User: How can a nanobody grip a site where helices, loops and a strand mix oily side chains with charges and exposed backbone? The target is a SIMPL domain-containing protein from Bacillota.

Target: MERTIRVTGKGKLAVKPDLIELILSIKDIKKEYDELLKRSSSATNEVKELLEKIGFERKNIKTKSFDINIEYDSYRDKNDKWVEEFKGYSFIHKMKIEFEANNKMLGRVLYTLSKSTSYPSFSISYTVSNPEKYKNKLLENAINNSKEKAIVLANASGVKLGNILSIDYSWSELRISSSPFENKKWFFEEDNDESDYVIDVEIDDIDVTDTVTVIWNIE

Starting nanobody: EVQLVESGGGLVQPGGSLRLSCAASGFLFDLHSMSWVRQAPGKGLEWIGRISFDDYTKYNPSLKSLVTISRDNSKNTLYLQMNSLRAEDTATYYCARDSLGRPHEPDIWGQGTTVTVSS

Co-folded model of the target and the binder:
Amino acid sequence: MERTIRVTGKGKLAVKPDLIELILSIKDIKKEYDELLKRSSSATNEVKELLEKIGFERKNIKTKSFDINIEYDSYRDKNDKWVEEFKGYSFIHKMKIEFEANNKMLGRVLYTLSKSTSYPSFSISYTVSNPEKYKNKLLENAINNSKEKAIVLANASGVKLGNILSIDYSWSELRISSSPFENKKWFFEEDNDESDYVIDVEIDDIDVTDTVTVIWNIE
Amino acid sequence: EVQLVESGGGLVQPGGSLRLSCAASGFLFDLHSMSWVRQAPGKGLEWIGRISFDDYTKYNPSLKSLVTISRDNSKNTLYLQMNSLRAEDTATYYCARDSLGRPHEPDIWGQGTTVTVSS
């Protein structure tokens, strides 16, 4: 039996975001299926036209999902019986745009989309354009951290730290994002000067971590 | 209509300096990152550098000591300062607007201005 130390190392980085990911959602309901399809097309085109006016290319406005459902109202009548009444057909269209982490542009985007007759809702995330750059550094830091801990444990136990026997790492996609605007109400003051549509918020670095588990031989 | 118009090109002697200008119109200049690109005769495009909407600059490493990019948002104007010019800097110089959805991929280009470095 080999004598071993098993140590989990933790790598940490503070990452400055350079990219905004905005997911917008538009929805409506109509009694007639063909009217719903027409509405979904016109609402989508309206959003794309609005974004084009401020410099987004249509090819970069990506559909994330498009769903159509049949809607019913459900209730209990006075005889405590379930009743379903046809309400209509609904759609939900989620679209995504990405742009440099520019809060002035974010403010302009949100204000411009507020002109949409579909009243879109928003999900805003700050992220990085090249997450792989940080993944390798995090793994390096995690390995170094595990070694530091293993040295401490070996010395305190009166043994010598030997060679690595195994490295156990659960591969997962590194997600570097923050959503500082969750549950915020958006307020815009309109002025004759469009430069007044500025979101004045300092965005913190994103703290990211990763871990590895390393088994060393001890003597 | 979105336009970028370069100016300030011409003949300059080796070792000289030149400042190119790019007048922007038809869009909200201060919200966009901008780039300079050049093309020497018979060669492909060479990226010079960019300046972000918030004035951060990044340069082609081979040109970093020779060029400075700046902007004046009050005049909707992008600048390229070039120093210690050499014959190899002879090229057509273009300003470009970076795409919002794909940074470092220009979506609007100027017509270019020609710089000739010759004794």

Reply: It must bury nonpolar surface while giving polar groups partners to replace water. Structures and outcomes here are computed, not measured, with each verdict resting on a predicted interface. Numbering is sequential along each chain, following no antibody scheme.

User: The first mutation is L to S at binder position 100, in CDR3, where leucine rests against target G55, F56 and M105. Can this design out-bind the start?

Reply: No, it is predicted to fall far short, with no reliable pose. Serine is probably too small and polar for that patch.

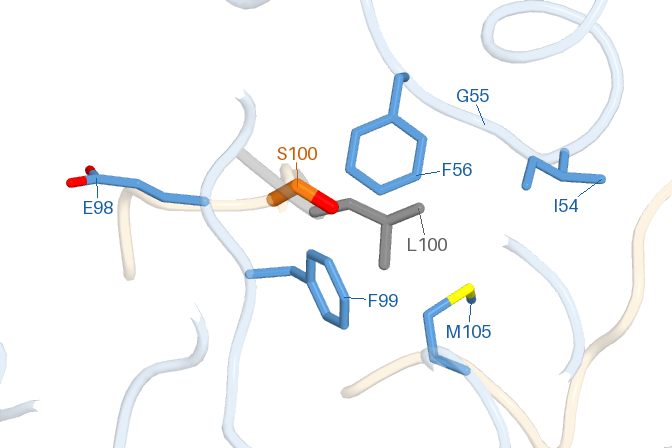
L to S at position 100, overlaid on the earlier pose, with the old side chain gray, the new orange, and target residues including G55, F56 and M105 blue. Here and below, any dashes link polar atoms that lie close in one sampled model; the discussion ignores those that don't recur across predictions.

User: In CDR1, L28 touches target R108, while L31 meets target K104, M105 and R108 and hydrogen-bonds through its backbone to target N102. Are L to R at position 28 and L to Y at position 31 tolerated together?

Reply: No, predicted affinity drops sharply, and the placement is uncertain. Arginine may repel target R108, or tyrosine may crowd the helix.

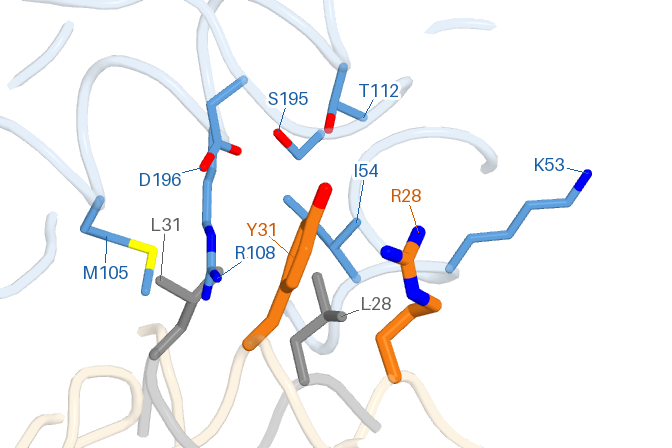
L to R at position 28 and L to Y at position 31, near target I54, M105 and R108.

User: CDR3's R102 lies against target N60. What is R to G at position 102 likely to do?

Reply: Greatly diminish predicted binding. No dependable pose emerges; glycine may both remove that contact and loosen the loop.

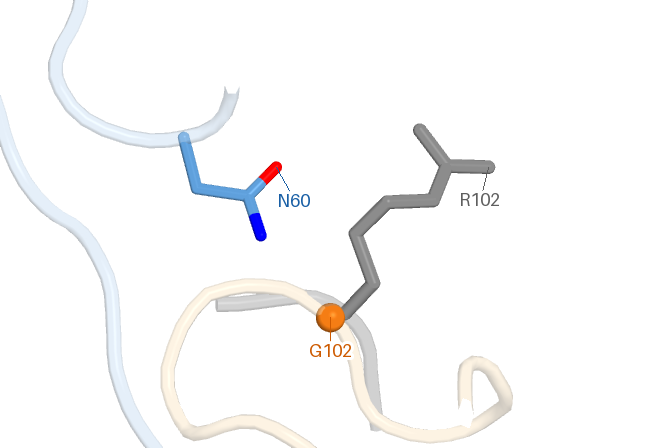
R to G at position 102, beside target N60.

User: CDR2's F53 covers target E100 and N102, and CDR3's R97 grazes target G55. Is a design with F to L at position 53 and R to S at position 97 worse?

Reply: Yes, far worse in the prediction, without a settled pose. Lost aromatic packing could matter, but neither mutation is isolated.

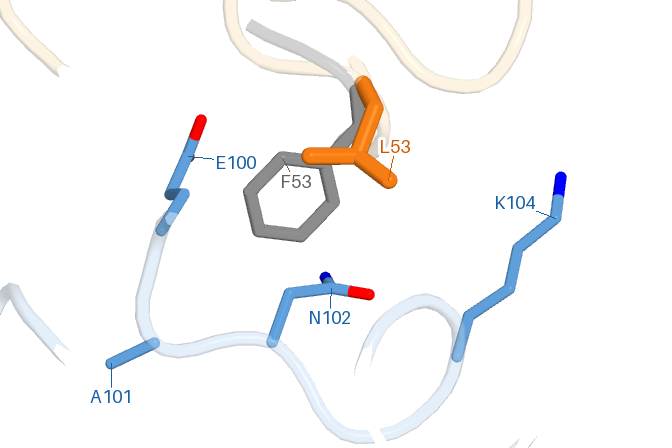
F to L at position 53, near target E100 and N102.

User: With L to F at position 100, against target G55, F56 and M105, is binding kept, gained or lost?

Reply: A large loss is expected. The docking is unresolved, but the ring may not fit where leucine does.

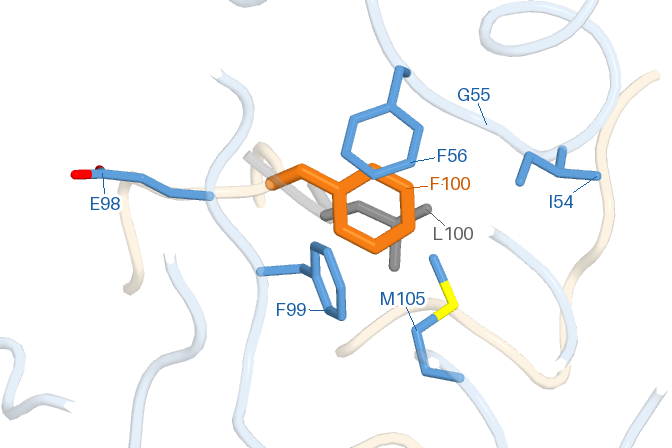
L to F at position 100, near target G55, F56 and M105.

User: Can R to Q at position 102, changing the contact with target N60, beat the start?

Reply: No, predicted binding falls short, though less than with glycine. The pose is uncertain; both length and positive charge may help here.

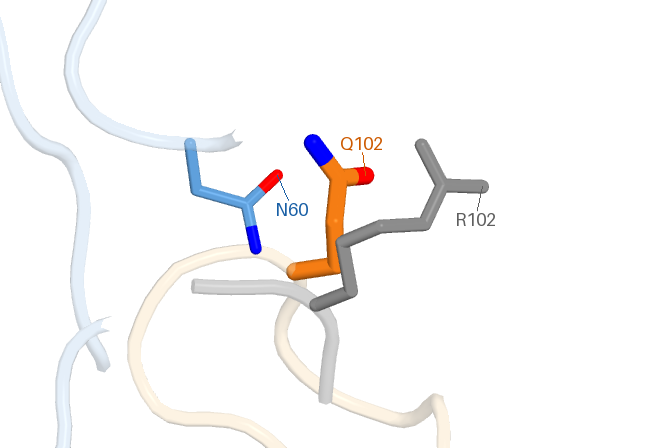
R to Q at position 102, beside target N60.

User: Is L to Y at position 28, against target R108, tolerated without losing affinity?

Reply: Yes, and predicted affinity even improves, making this the current lead. Tyrosine touches target I54 as well as R108, and its ring plausibly suits arginine's flat, charged end.

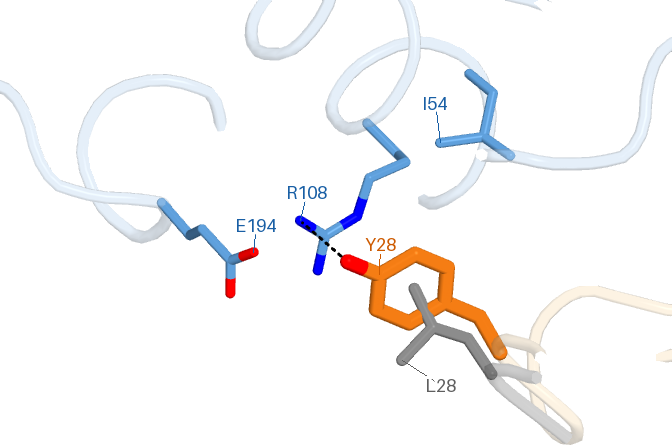
L to Y at position 28, near target I54 and R108.

User: CDR3's G101 only brushes target L19, E98 and F99. What might G to I at position 101 do?

Reply: Diminish binding, the prediction says. Isoleucine reaches target N60, but its branched hydrocarbon may suit this polar spot poorly.

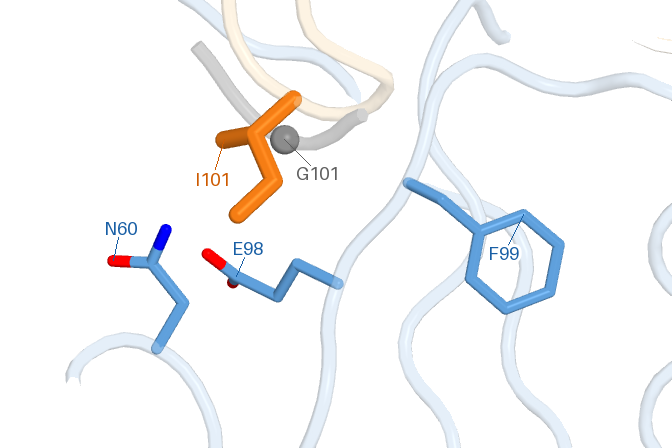
G to I at position 101, near target N60, E98 and F99.

User: Binder Y28 contacts target I54 and R108, and binder F53 contacts target E100, A101 and N102. Is Y to W at position 28 with F to R at position 53 worse than the current lead?

Reply: Yes, modelled binding is far worse, with no trustworthy pose. Tryptophan's bulk or the loss of phenylalanine could be responsible.

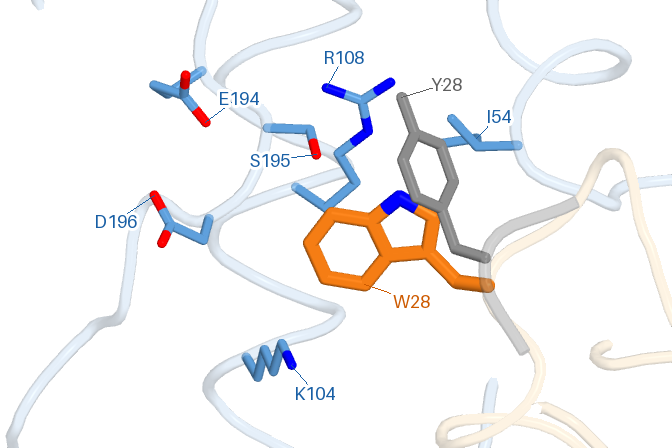
Y to W at position 28, near target I54 and R108.

User: Next come Y to P at position 28, replacing that same tyrosine, and D to S at position 98, a CDR3 residue without consistent target contact. Is binding kept, gained or lost?

Reply: A heavy loss is predicted, with no clear placement. Proline removes the ring and may distort CDR1, while binder D98 might support CDR3.

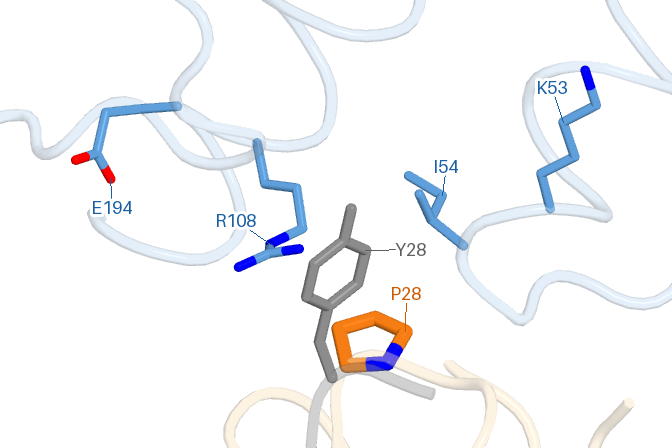
Y to P at position 28, near target I54 and R108.

User: Can G to A at position 101, where glycine skims target L19, E98 and F99, out-bind the current lead?

Reply: No, it ties in the prediction, so glycine stays. Alanine meets target N60 and binder P103 meets target E100, without evident benefit.

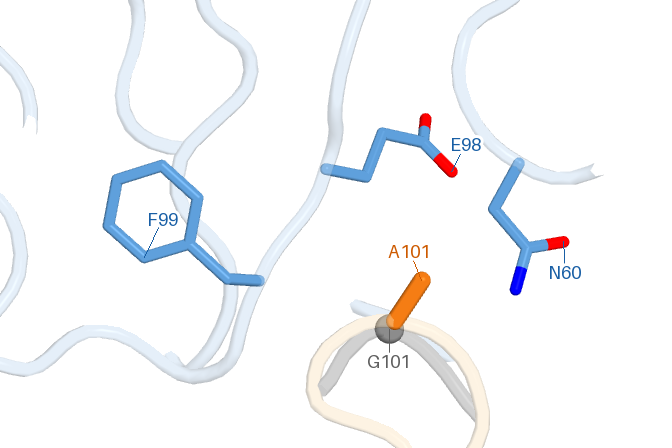
G to A at position 101, near target N60, E98 and F99.

User: Is Y to Q at position 28 tolerated, replacing the ring against target I54 and R108?

Reply: No, much predicted affinity is lost. The pose is unreliable, but polarity alone apparently cannot replace the ring's packing.

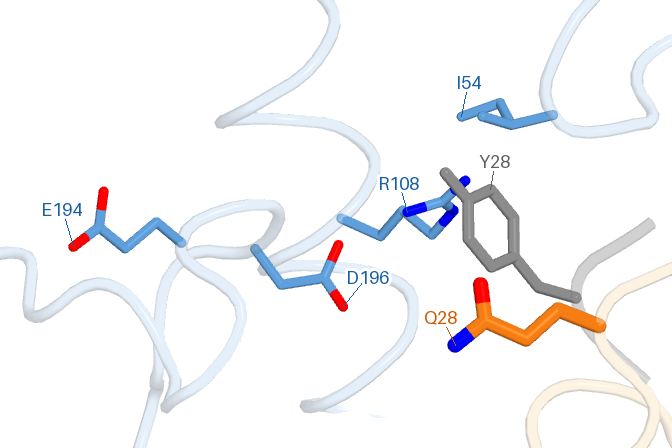
Y to Q at position 28, near target I54 and R108.

User: What is L to W at position 100 likely to do, where leucine meets target G55, F56 and M105?

Reply: Sharply diminish computed binding, leaving no convincing pose. Alongside serine and phenylalanine, this suggests a snug, leucine-sized space.

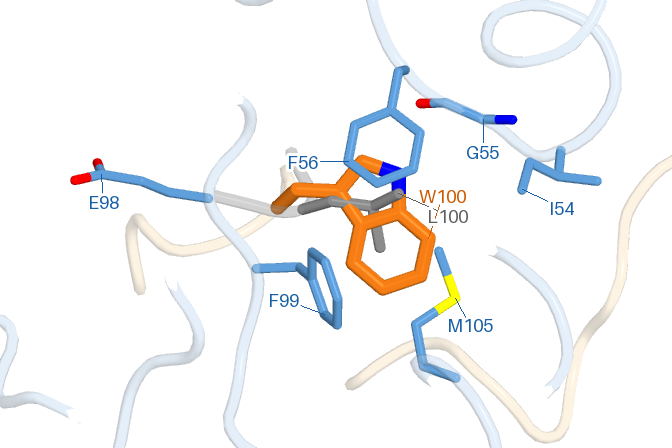
L to W at position 100, near target G55, F56 and M105.

User: Is G to Q at position 101, replacing the faint contact with target L19, E98 and F99, worse for binding?

Reply: No, it is predicted to be better and joins Y28 in the current lead. Glutamine packs against target F56 and N60 and hydrogen-bonds to the backbone of target E57 and N60. Those bonds, impossible for alanine or isoleucine side chains, probably explain the gain.

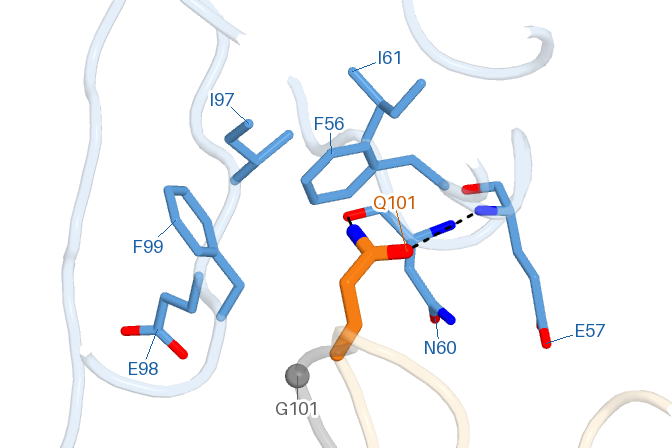
G to Q at position 101, near target F56, E57 and N60.

User: Binder Y28 now leans only on target R108. Does reverting Y to L at position 28 keep, gain or lose binding?

Reply: It is expected to lose binding, so tyrosine stays. Leucine also touches target R108, so the contacts leave the difference unexplained.

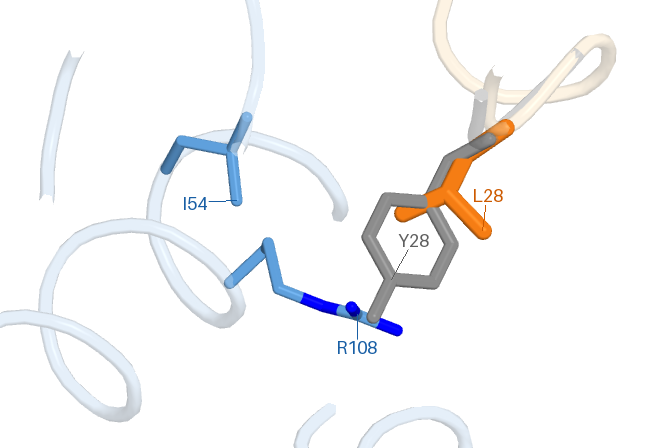
Y to L at position 28, near target I54 and R108.

User: CDR1's H32 grazes target I54, G55 and M105; CDR2's Y56 has no regular partner. Can H to F at position 32 with Y to D at position 56 out-bind the current lead?

Reply: Yes, in the prediction it can, and both carry forward. Phenylalanine settles against target G55 and M105, while aspartate makes no lasting contact. Better nonpolar packing is plausible, but the contributions cannot be separated.

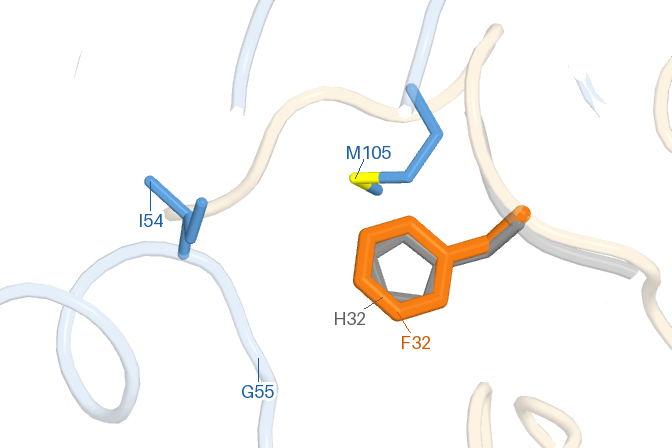
H to F at position 32, near target I54, G55 and M105.

User: Is F to H at position 53, over target E100 and N102, tolerated?

Reply: Yes, with predicted affinity about unchanged, so phenylalanine stays. Histidine still touches target N102 and hydrogen-bonds to the backbone of target A101, perhaps offsetting lost packing.

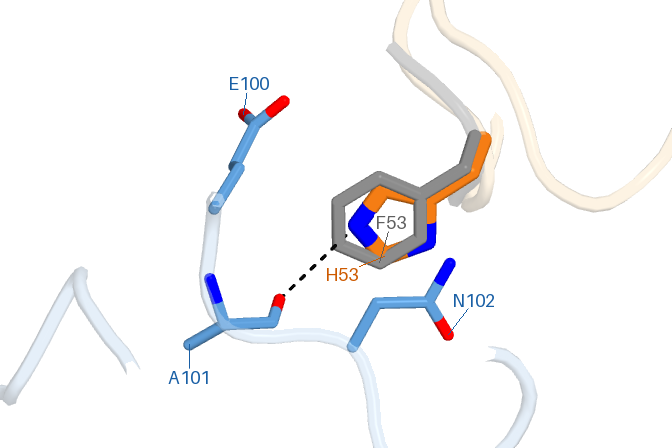
F to H at position 53, near target E100, A101 and N102.

User: CDR1's S33 hydrogen-bonds to target E100, and binder Q101 engages target F56, E57 and N60. What should S to R at position 33 with Q to R at position 101 do?

Reply: Greatly diminish predicted binding. Binder R33 forms a salt bridge with target E100, but binder R50 and P103 lose their contacts there. Binder R101 holds target N60 without glutamine's backbone bonds, and binder R102 gains target L19, E98 and S129. The new contacts apparently cannot repay the disrupted network, though either mutation could be responsible.

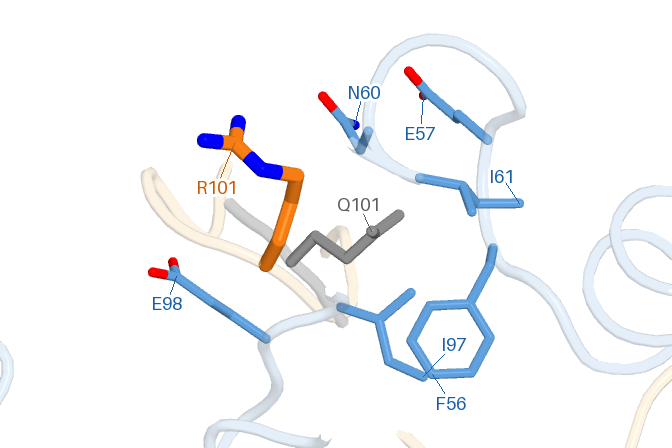
Q to R at position 101, near target F56, E57 and N60.

User: Which design is best overall?

Reply: The one combining L to Y at position 28, H to F at position 32, Y to D at position 56 and G to Q at position 101. It is predicted to bind far better than the start, with moderate confidence in its interface.

Final nanobody: EVQLVESGGGLVQPGGSLRLSCAASGFYFDLFSMSWVRQAPGKGLEWIGRISFDDDTKYNPSLKSLVTISRDNSKNTLYLQMNSLRAEDTATYYCARDSLQRPHEPDIWGQGTTVTVSS

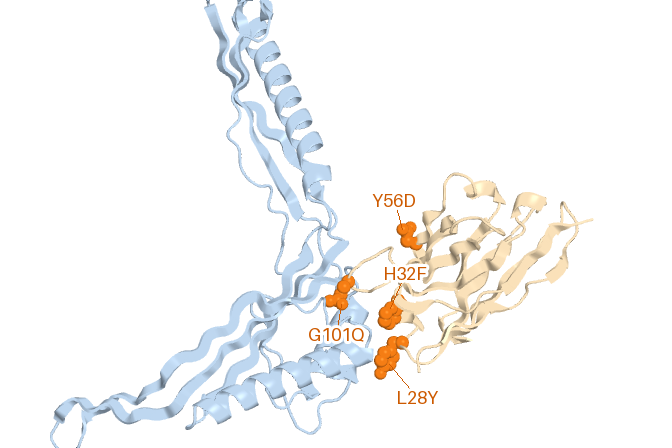
The final complex, with the target pale blue, the binder pale orange and the mutated side chains as orange spheres.

User: What does this target want from a binder?

Reply: The predictions favor fitted packing: binder L100 and F32 against target G55 and M105, binder L31 along the helix bearing target M105, and binder Y28 packing and hydrogen-bonding with target R108. At binder position 53, phenylalanine or histidine serves beside target N102.

Around these, they favor well-placed polar partners: binder Q101 for the backbone of target E57 and N60, binder S33 and R50 for target E100, and binder R102, which forms a salt bridge with target E57 in the final model.

They disfavor serine or aromatics at binder position 100, glutamine at 28, isoleucine at 101, glycine or glutamine at 102, and arginines added together at 33 and 101.